Redesigning a minibinder against an Mth938 domain-containing protein

The target is an Mth938 domain-containing protein, with the sequence: MASPTIASLSWGQMKVQGSTLTYKDCKVWPGGSRAWDWRETGTEHSPGVQPADVKEVAEKGVQTLVIGRGMSEALKVPPSTVEYLQKQGINVRVLQTEQAVKEYNALVAQGVRVGGVFHSTC

The starting binder is: SDRRRFERFKRELYRYLARRRFSPREMERLFRENGLSEEALYAMYNAIDRSEAESFEELFEEIEELLLPYFIRDVVLNQ

Backbone model:
């Protein structure tokens, strides 16, 4: 399955190709997307993104995982989360969310099996 | 006075937050220079993220209420 394109991004709002939902925070992977619900993992801006937040996407067999750390870069991404992904042979890109979406969509266009988790507020 | 310090802090915070794309370094400096903890900073970020306010003014009121106890703890009571 191909990775879906992120169709739009604005403060607190994301749309993903193939989904009728509007997300504030989202997970995307080859063949799907869903809301990234921080209550499932207990995630907060600090200490930030946990391995549990990226596990579902990583398990889809992605080559690259893009993390959008917020429009204002307020969401921390601990080294332990990056290391968790790297140990599985996954290329990790941690970026401000506008830049993250741009890079993610470029990878989709190149046919890369790319996944991501994106935070569209601060 | 502590009240004047808090009012000054709030005026500066208002300016940064009104942009919605504030610099994390500037925000960190603002909190640190006013004696507020990193815990207070991240409580604010979580509140911004979770807020259902429909205007910036409503959001800012929520943030003021949130930060007052942190200011008392971090600045007033901690000297």
């Amino acid at each position: 399955m191909a990775s879906p394109t992120i169709a739009s991004l604005s403060w607190g709002q994301m749309k993903v190709q193939g989904s009728t939902l509007t997300y504030k925070d989202c997970k995307v992977w080859p063949g799907g997307s869903r809301a990234w619900d921080w209550r499932e993992t207990g995630t907060e801006h600090s200490p930030g993104v946990q391995p549990a937040d990226v596990k579902e996407v990583a398990e889809k067999g992605v080559q690259t995982l893009v993390i959008g750390r917020g429009m204002s870069e307020a969401l921390k991404v601990p080294p332990s989360t990056v290391e968790y992904l790297q140990k599985q042979g996954i290329n990790v890109r941690v970026l401000q969310t506008e830049q993250a979406v741009k890079e993610y969509n470029a990878l989709v266009a190149q046919g890369v099996r790319v996944g991501g988790v994106f935070h569209s507020t601060c | 006075s502590d009240r004047r310090r808090f009012e000054r802090f709030k005026r500066e915070l208002y300016r940064y937050l009104a942009r919605r794309r504030f610099s994390p370094r500037e925000m960190e400096r603002l909190f640190r220079e006013n004696g507020l903890s990193e815990e207070a900073l991240y409580a604010m970020y979580n509140a911004i993220d979770r807020s259902e306010a429909e205007s910036f003014e409503e959001l800012f009121e929520e943030i003021e209420e949130l930060l007052l106890p942190y200011f008392i703890r971090d600045v007033v009571l901690n000297q």

All structures and binding outcomes described here come from prediction, not from measurement.

The first variant combines P24G and E38L, and predicted affinity is essentially unchanged. At the start of the binder's second helix, Pro24 rests against target Glu73; glycine gives up that packing but forms a backbone hydrogen bond with target Ser72. Leu38, in the third helix, loses the salt bridge from Glu38 to target Lys76. Gains and losses may cancel, and the starting design remains the baseline.

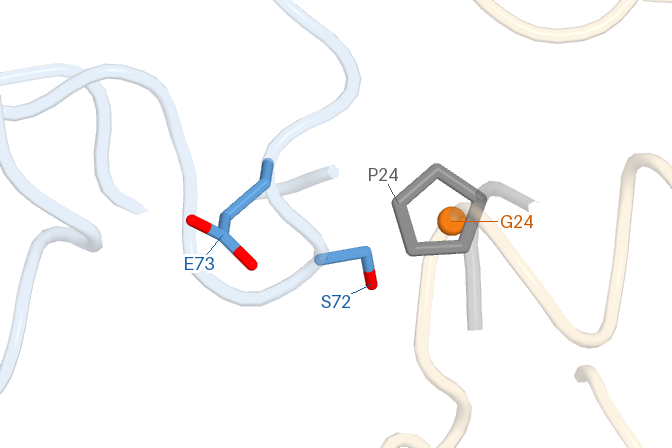
P24G beside target Ser72 and Glu73, with the old side chain in gray, the new one in orange and target residues in blue. The close-ups each come from a single predicted structure, whose polar contacts are dashed; the discussion ignores those that don't recur across predictions.

With P24T alone, predicted affinity increases. Threonine, which unlike proline has a backbone NH, forms the main-chain hydrogen bond with target Ser72 while still packing against Glu73. Nearby, the binder's Phe22 takes over from Arg20 in bonding to Ser72 and settles against target Trp11. A closer fit along this target loop probably explains the gain, and P24T enters the baseline.

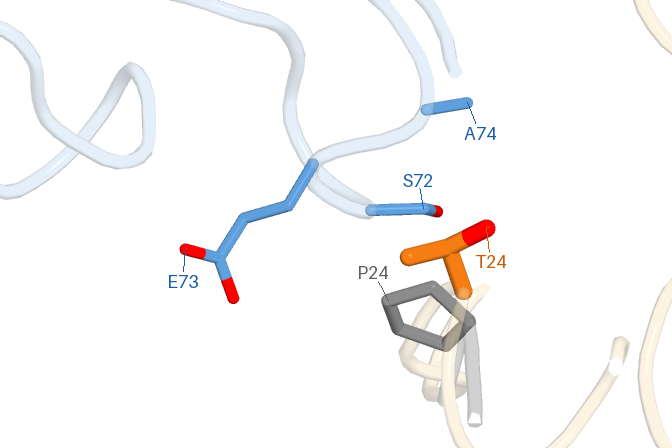
P24T with target Ser72, Glu73 and Ala74.

The combination F22L, Y42I and N46Q is predicted to be severely damaging. The model cannot place this binder reliably, so only the old contacts offer clues. Phe22 lies against target Trp11 and Ser72, Tyr42 covers target His45, Ser46 and Lys76, and Asn46 hydrogen-bonds to that histidine. Removing both aromatic rings plausibly costs too much packing, although the changes cannot be separated.

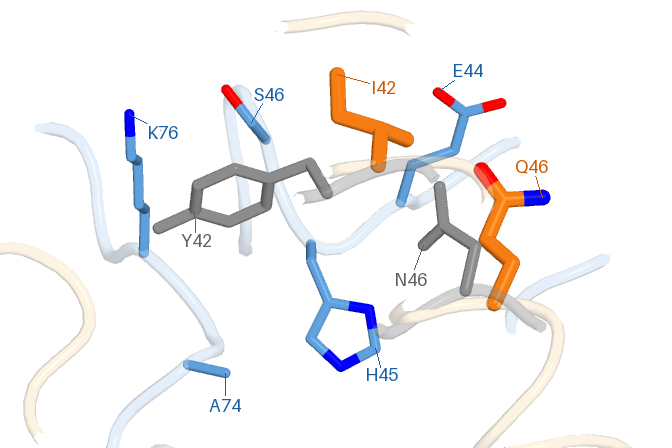
Y42I and N46Q with target Glu44, His45, Ser46, Ala74 and Lys76.

When Y45F and A47V are made together, the modelled interface improves. In the third helix, Phe45 packs against target His45, Ala74 and Cys122 just as tyrosine does, and position 47 has no persistent contact before or after. Further away, Thr24 gains hydrogen bonds to the target backbone from Ser72 to Ala74. The contacts at the changed positions do not explain the improvement. Both changes are carried forward.

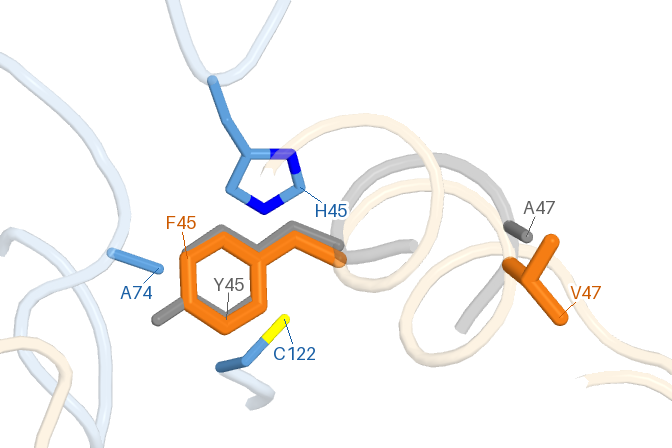
Y45F and A47V with target His45, Ala74 and Cys122.

The next change, E61R, is predicted to be tolerated, with no clear gain. Position 61 lies in the binder's fourth helix, where neither side chain engages the target, which probably explains why reversing the charge matters so little. The baseline keeps Glu61.

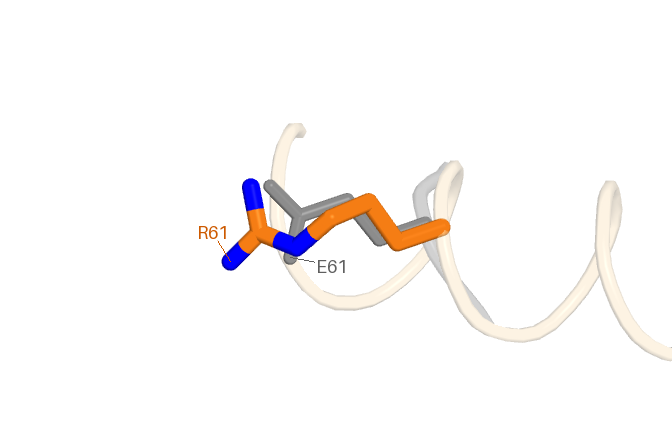
E61R, with no target residue near enough to be drawn.

A variant carrying Y42D, F45R and N46R ranks far worse. Asp42 loses all of the tyrosine's packing, and Arg45 still touches target His45 and Cys122 but leaves Ala74. Arg46 trades the hydrogen bond to target His45 for a salt bridge with Glu44, while the binder's Phe22 and Thr24 lose part of their hold around target Ser72. The new ion pair appears to be poor compensation for the lost aromatic surface.

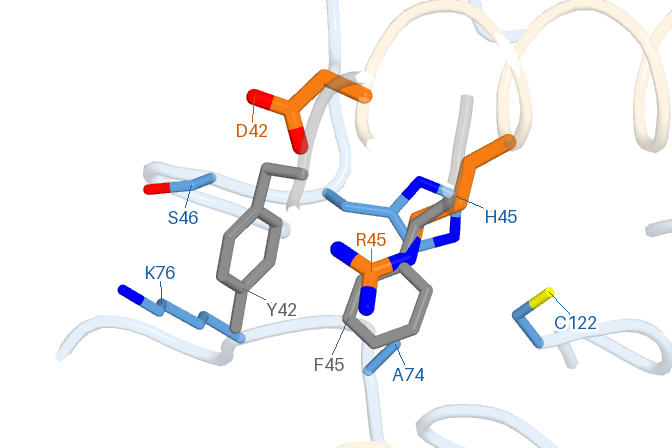
F45R and Y42D with target His45, Ser46, Ala74, Lys76 and Cys122.

With F22Y and T24F, predicted affinity decreases sharply. Tyr22 preserves the contacts of phenylalanine. Phe24 keeps the main-chain bond to target Ser72 and packs on Ala74, but it has no hydroxyl to continue threonine's side-chain bonds to the target backbone. The salt bridge between binder Glu38 and target Lys76 also disappears. Position 24 is the likelier cause, though it is not tested alone.

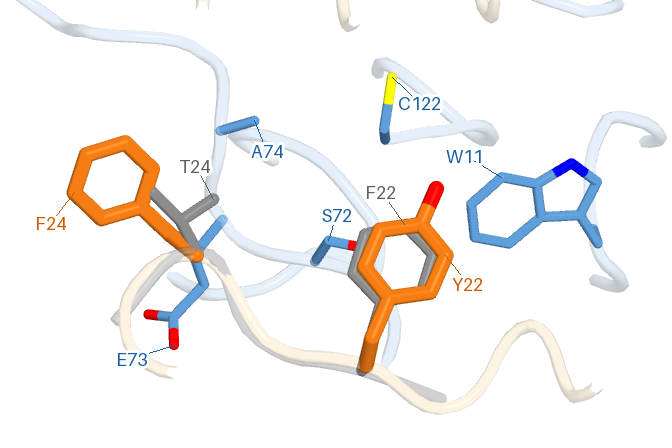
F22Y and T24F with target Trp11, Ser72, Glu73, Ala74 and Cys122.

Pairing T24N with N46L makes the binder much less likely to bind, by the model. Asparagine is polar, yet it too fails to reproduce threonine's side-chain bonds, suggesting that geometry matters as well as polarity. Leu46 cannot hydrogen-bond to target His45 and finds no other partner. The binder's Asp49 also shifts, leaving target Lys24 for His45 and His119. Either change could be responsible.

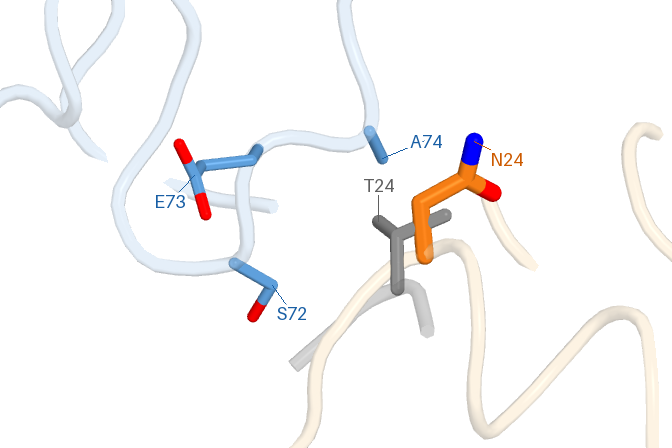
T24N with target Ser72, Glu73 and Ala74.

The single change E38W is predicted to be highly damaging. The salt bridge to target Lys76 is no longer possible, and no dependable binding arrangement emerges. Because the first variant loses that bridge with little net effect, the bulk of tryptophan is probably part of the problem.

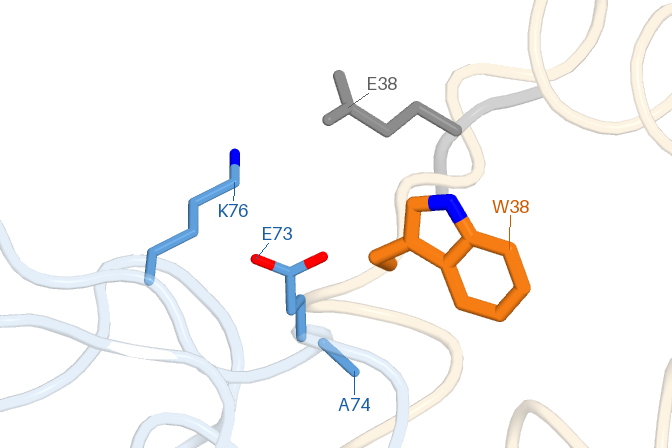
E38W overlaid on the baseline's pose, with target Glu73, Ala74 and Lys76.

Together, R20N, F22L and Y42R rank far below the baseline. Again the model finds no convincing placement. Arg20 only grazes target Trp11 in the baseline, so suspicion falls on the loss of the well-packed rings of Phe22 and Tyr42, the same pair removed in the third variant.

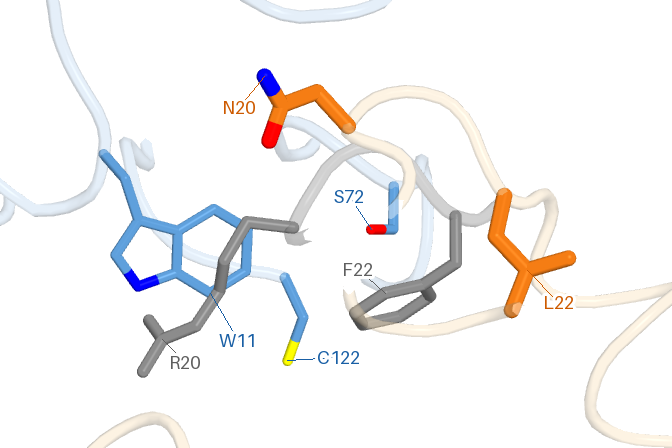
F22L and R20N with target Trp11, Ser72 and Cys122.

For F22W with I48L, predicted affinity holds steady. Trp22 retains its packing and backbone bond at target Ser72, but leans on Cys122 instead of Trp11. In the third helix, Leu48 only brushes target Trp11 and Cys122, against which isoleucine packs. This patch seems able to accommodate a larger ring, but the baseline is unchanged.

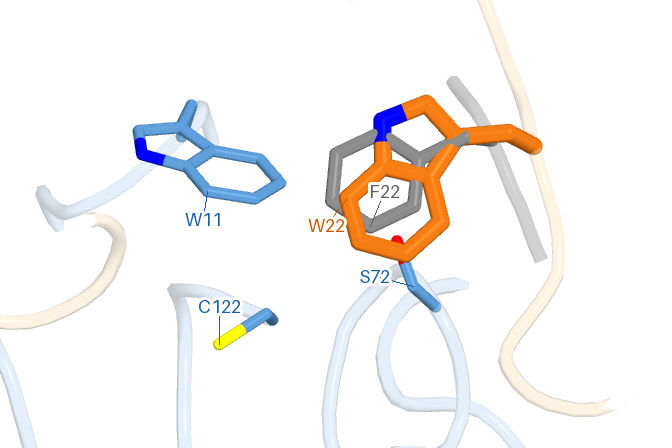
F22W with target Trp11, Ser72 and Cys122.

The reversion F45Y ranks about level with the baseline. Both rings pack against target His45, Ala74 and Cys122, so the hydroxyl appears to matter little. This hints that A47V contributes to the earlier gain, perhaps because valine alters packing within the binder. Phe45 stays.

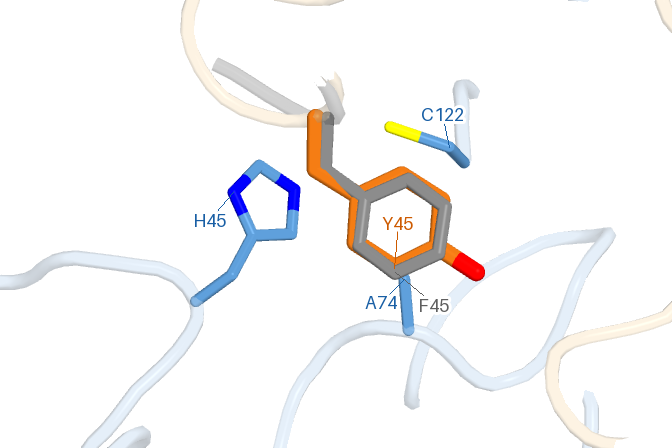
F45Y with target His45, Ala74 and Cys122.

With F22N and D49N, the modelled interface deteriorates greatly. Asn22 hydrogen-bonds to target Ser72 but loses the ring's packing there and on Trp11. In the third helix, Asn49 keeps aspartate's contacts with target His45 and Thr121, while the salt bridge to target Lys24 becomes a neutral hydrogen bond. Removing the like charge beside target Asp25 apparently does not offset these losses.

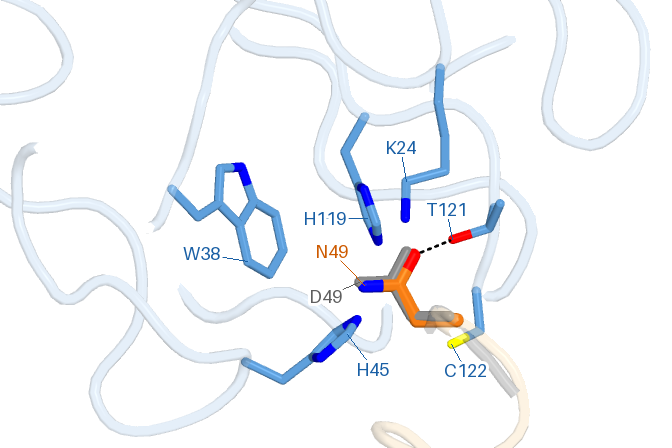
D49N with target Lys24, Trp38, His45, His119, Thr121 and Cys122.

Predicted affinity also decreases steeply for E38Y with D49F. Tyr38 offers target Lys76 a hydrogen bond in place of a salt bridge. Phe49 packs among target Lys24, Trp38, His45 and His119, but sacrifices the salt bridge to Lys24 and the hydrogen bond to Thr121. The binder's Asn46 also releases target His45. Added rings seem a poor substitute for charge pairing here, although the share of each change is unknown.

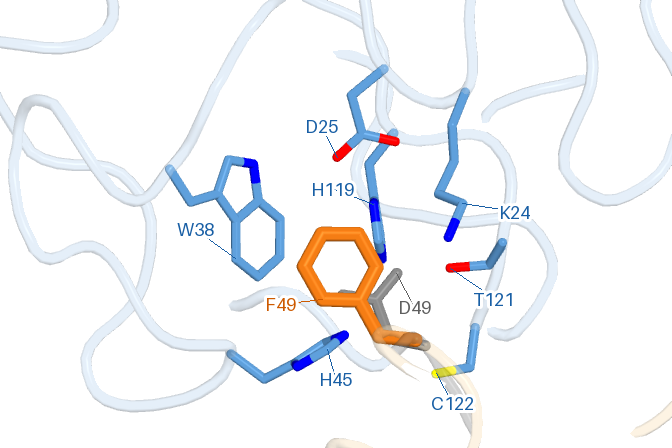
D49F with target Lys24, Asp25, Trp38, His45, His119, Thr121 and Cys122.

The set R20L, R21E and I48V is predicted to be tolerated, without benefit. In the binder's loop, Leu20 packs against target Trp11 more fully than arginine does, while Glu21 cannot make the salt bridge that Arg21 forms with target Glu98 in this baseline. The shorter Val48 keeps target Cys122 but loses Trp11. These positions appear fairly permissive, and the baseline stands.

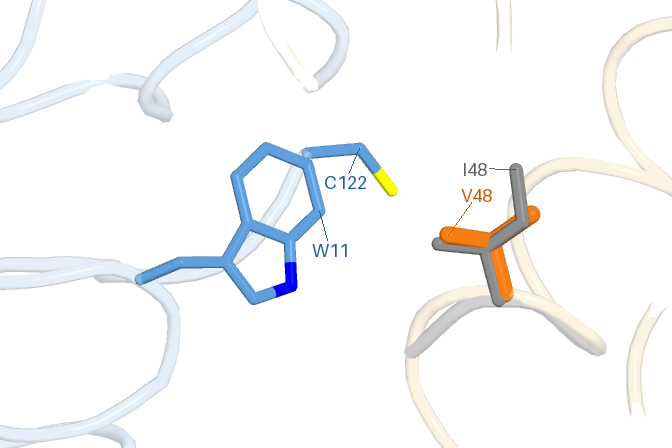
I48V with target Trp11 and Cys122.

A variant with F22L and N46Q ranks far worse. Leu22 keeps the backbone bond to target Ser72 but no longer packs there or on Trp11. The longer Gln46 lies against target Glu44 and misses the hydrogen bond to His45. Since Tyr42 is intact this time, these two conservative-looking changes are enough between them to spoil the predicted interface.

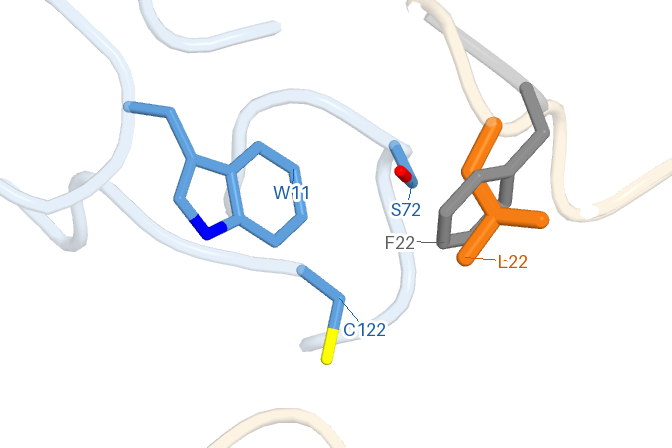
F22L with target Trp11, Ser72 and Cys122.

Combining Y16L, R21I and N46D is predicted to be advantageous. Position 16, in the first helix, has no lasting target contact with either side chain. Ile21 exchanges the salt bridge to target Glu98 for hydrophobic packing on Trp11 and Met71. Asp46, similar in shape to asparagine, keeps the hydrogen bond to target His45 and adds one to its backbone, despite the like charge of nearby Glu44. Thr24 loses some of its hydrogen bonding. The new packing and the firmer hold on the histidine are both plausible causes, and all three changes are kept.

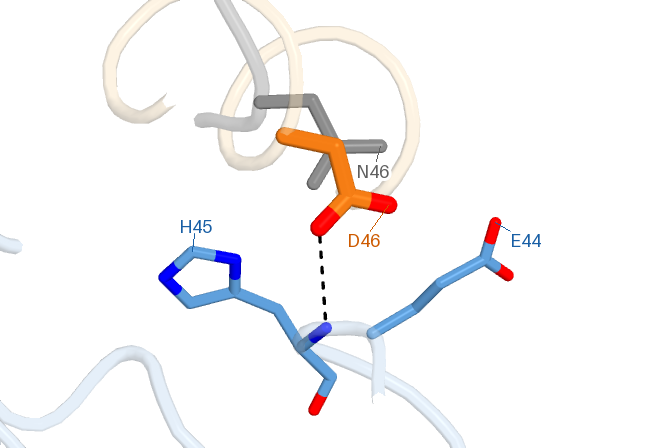
N46D with target Glu44 and His45.

This variant is the best design overall. It carries Y16L, R21I, P24T, Y45F, N46D and A47V, ranks far better than the starting binder and has a confidently modelled interface. Its sequence is: SDRRRFERFKRELYRLLARRIFSTREMERLFRENGLSEEALYAMFDVIDRSEAESFEELFEEIEELLLPYFIRDVVLNQ

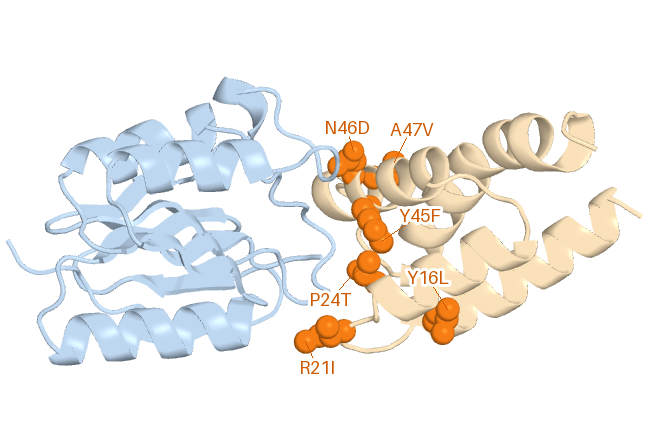
The final complex, with the target in pale blue, the binder in pale orange and side chains that differ from the start as orange spheres.

The predictions favor a binder that holds this target with a loop and a helix. In and just after the loop, they favor an aromatic ring at 22 against target Trp11, Ser72 and Cys122, and threonine at 24 to hydrogen-bond with the backbone around Ser72. A hydrophobic residue at 21 suits target Trp11 and Met71. Along the third helix, they favor tyrosine at 42 and either phenylalanine or tyrosine at 45, both packed against target His45, with a short hydrogen-bonding side chain, aspartate or asparagine, at 46. Glu38 and Asp49 pair with target Lys76 and Lys24, and an aliphatic residue at 48 sits by target Cys122.

The clearest single change to avoid is tryptophan at 38. The predictions also disfavor variants that remove the rings at 22, 42 or 45, put phenylalanine or asparagine at 24, break the bond from 46 to target His45, or neutralize Asp49, though that evidence comes from changes made in combination.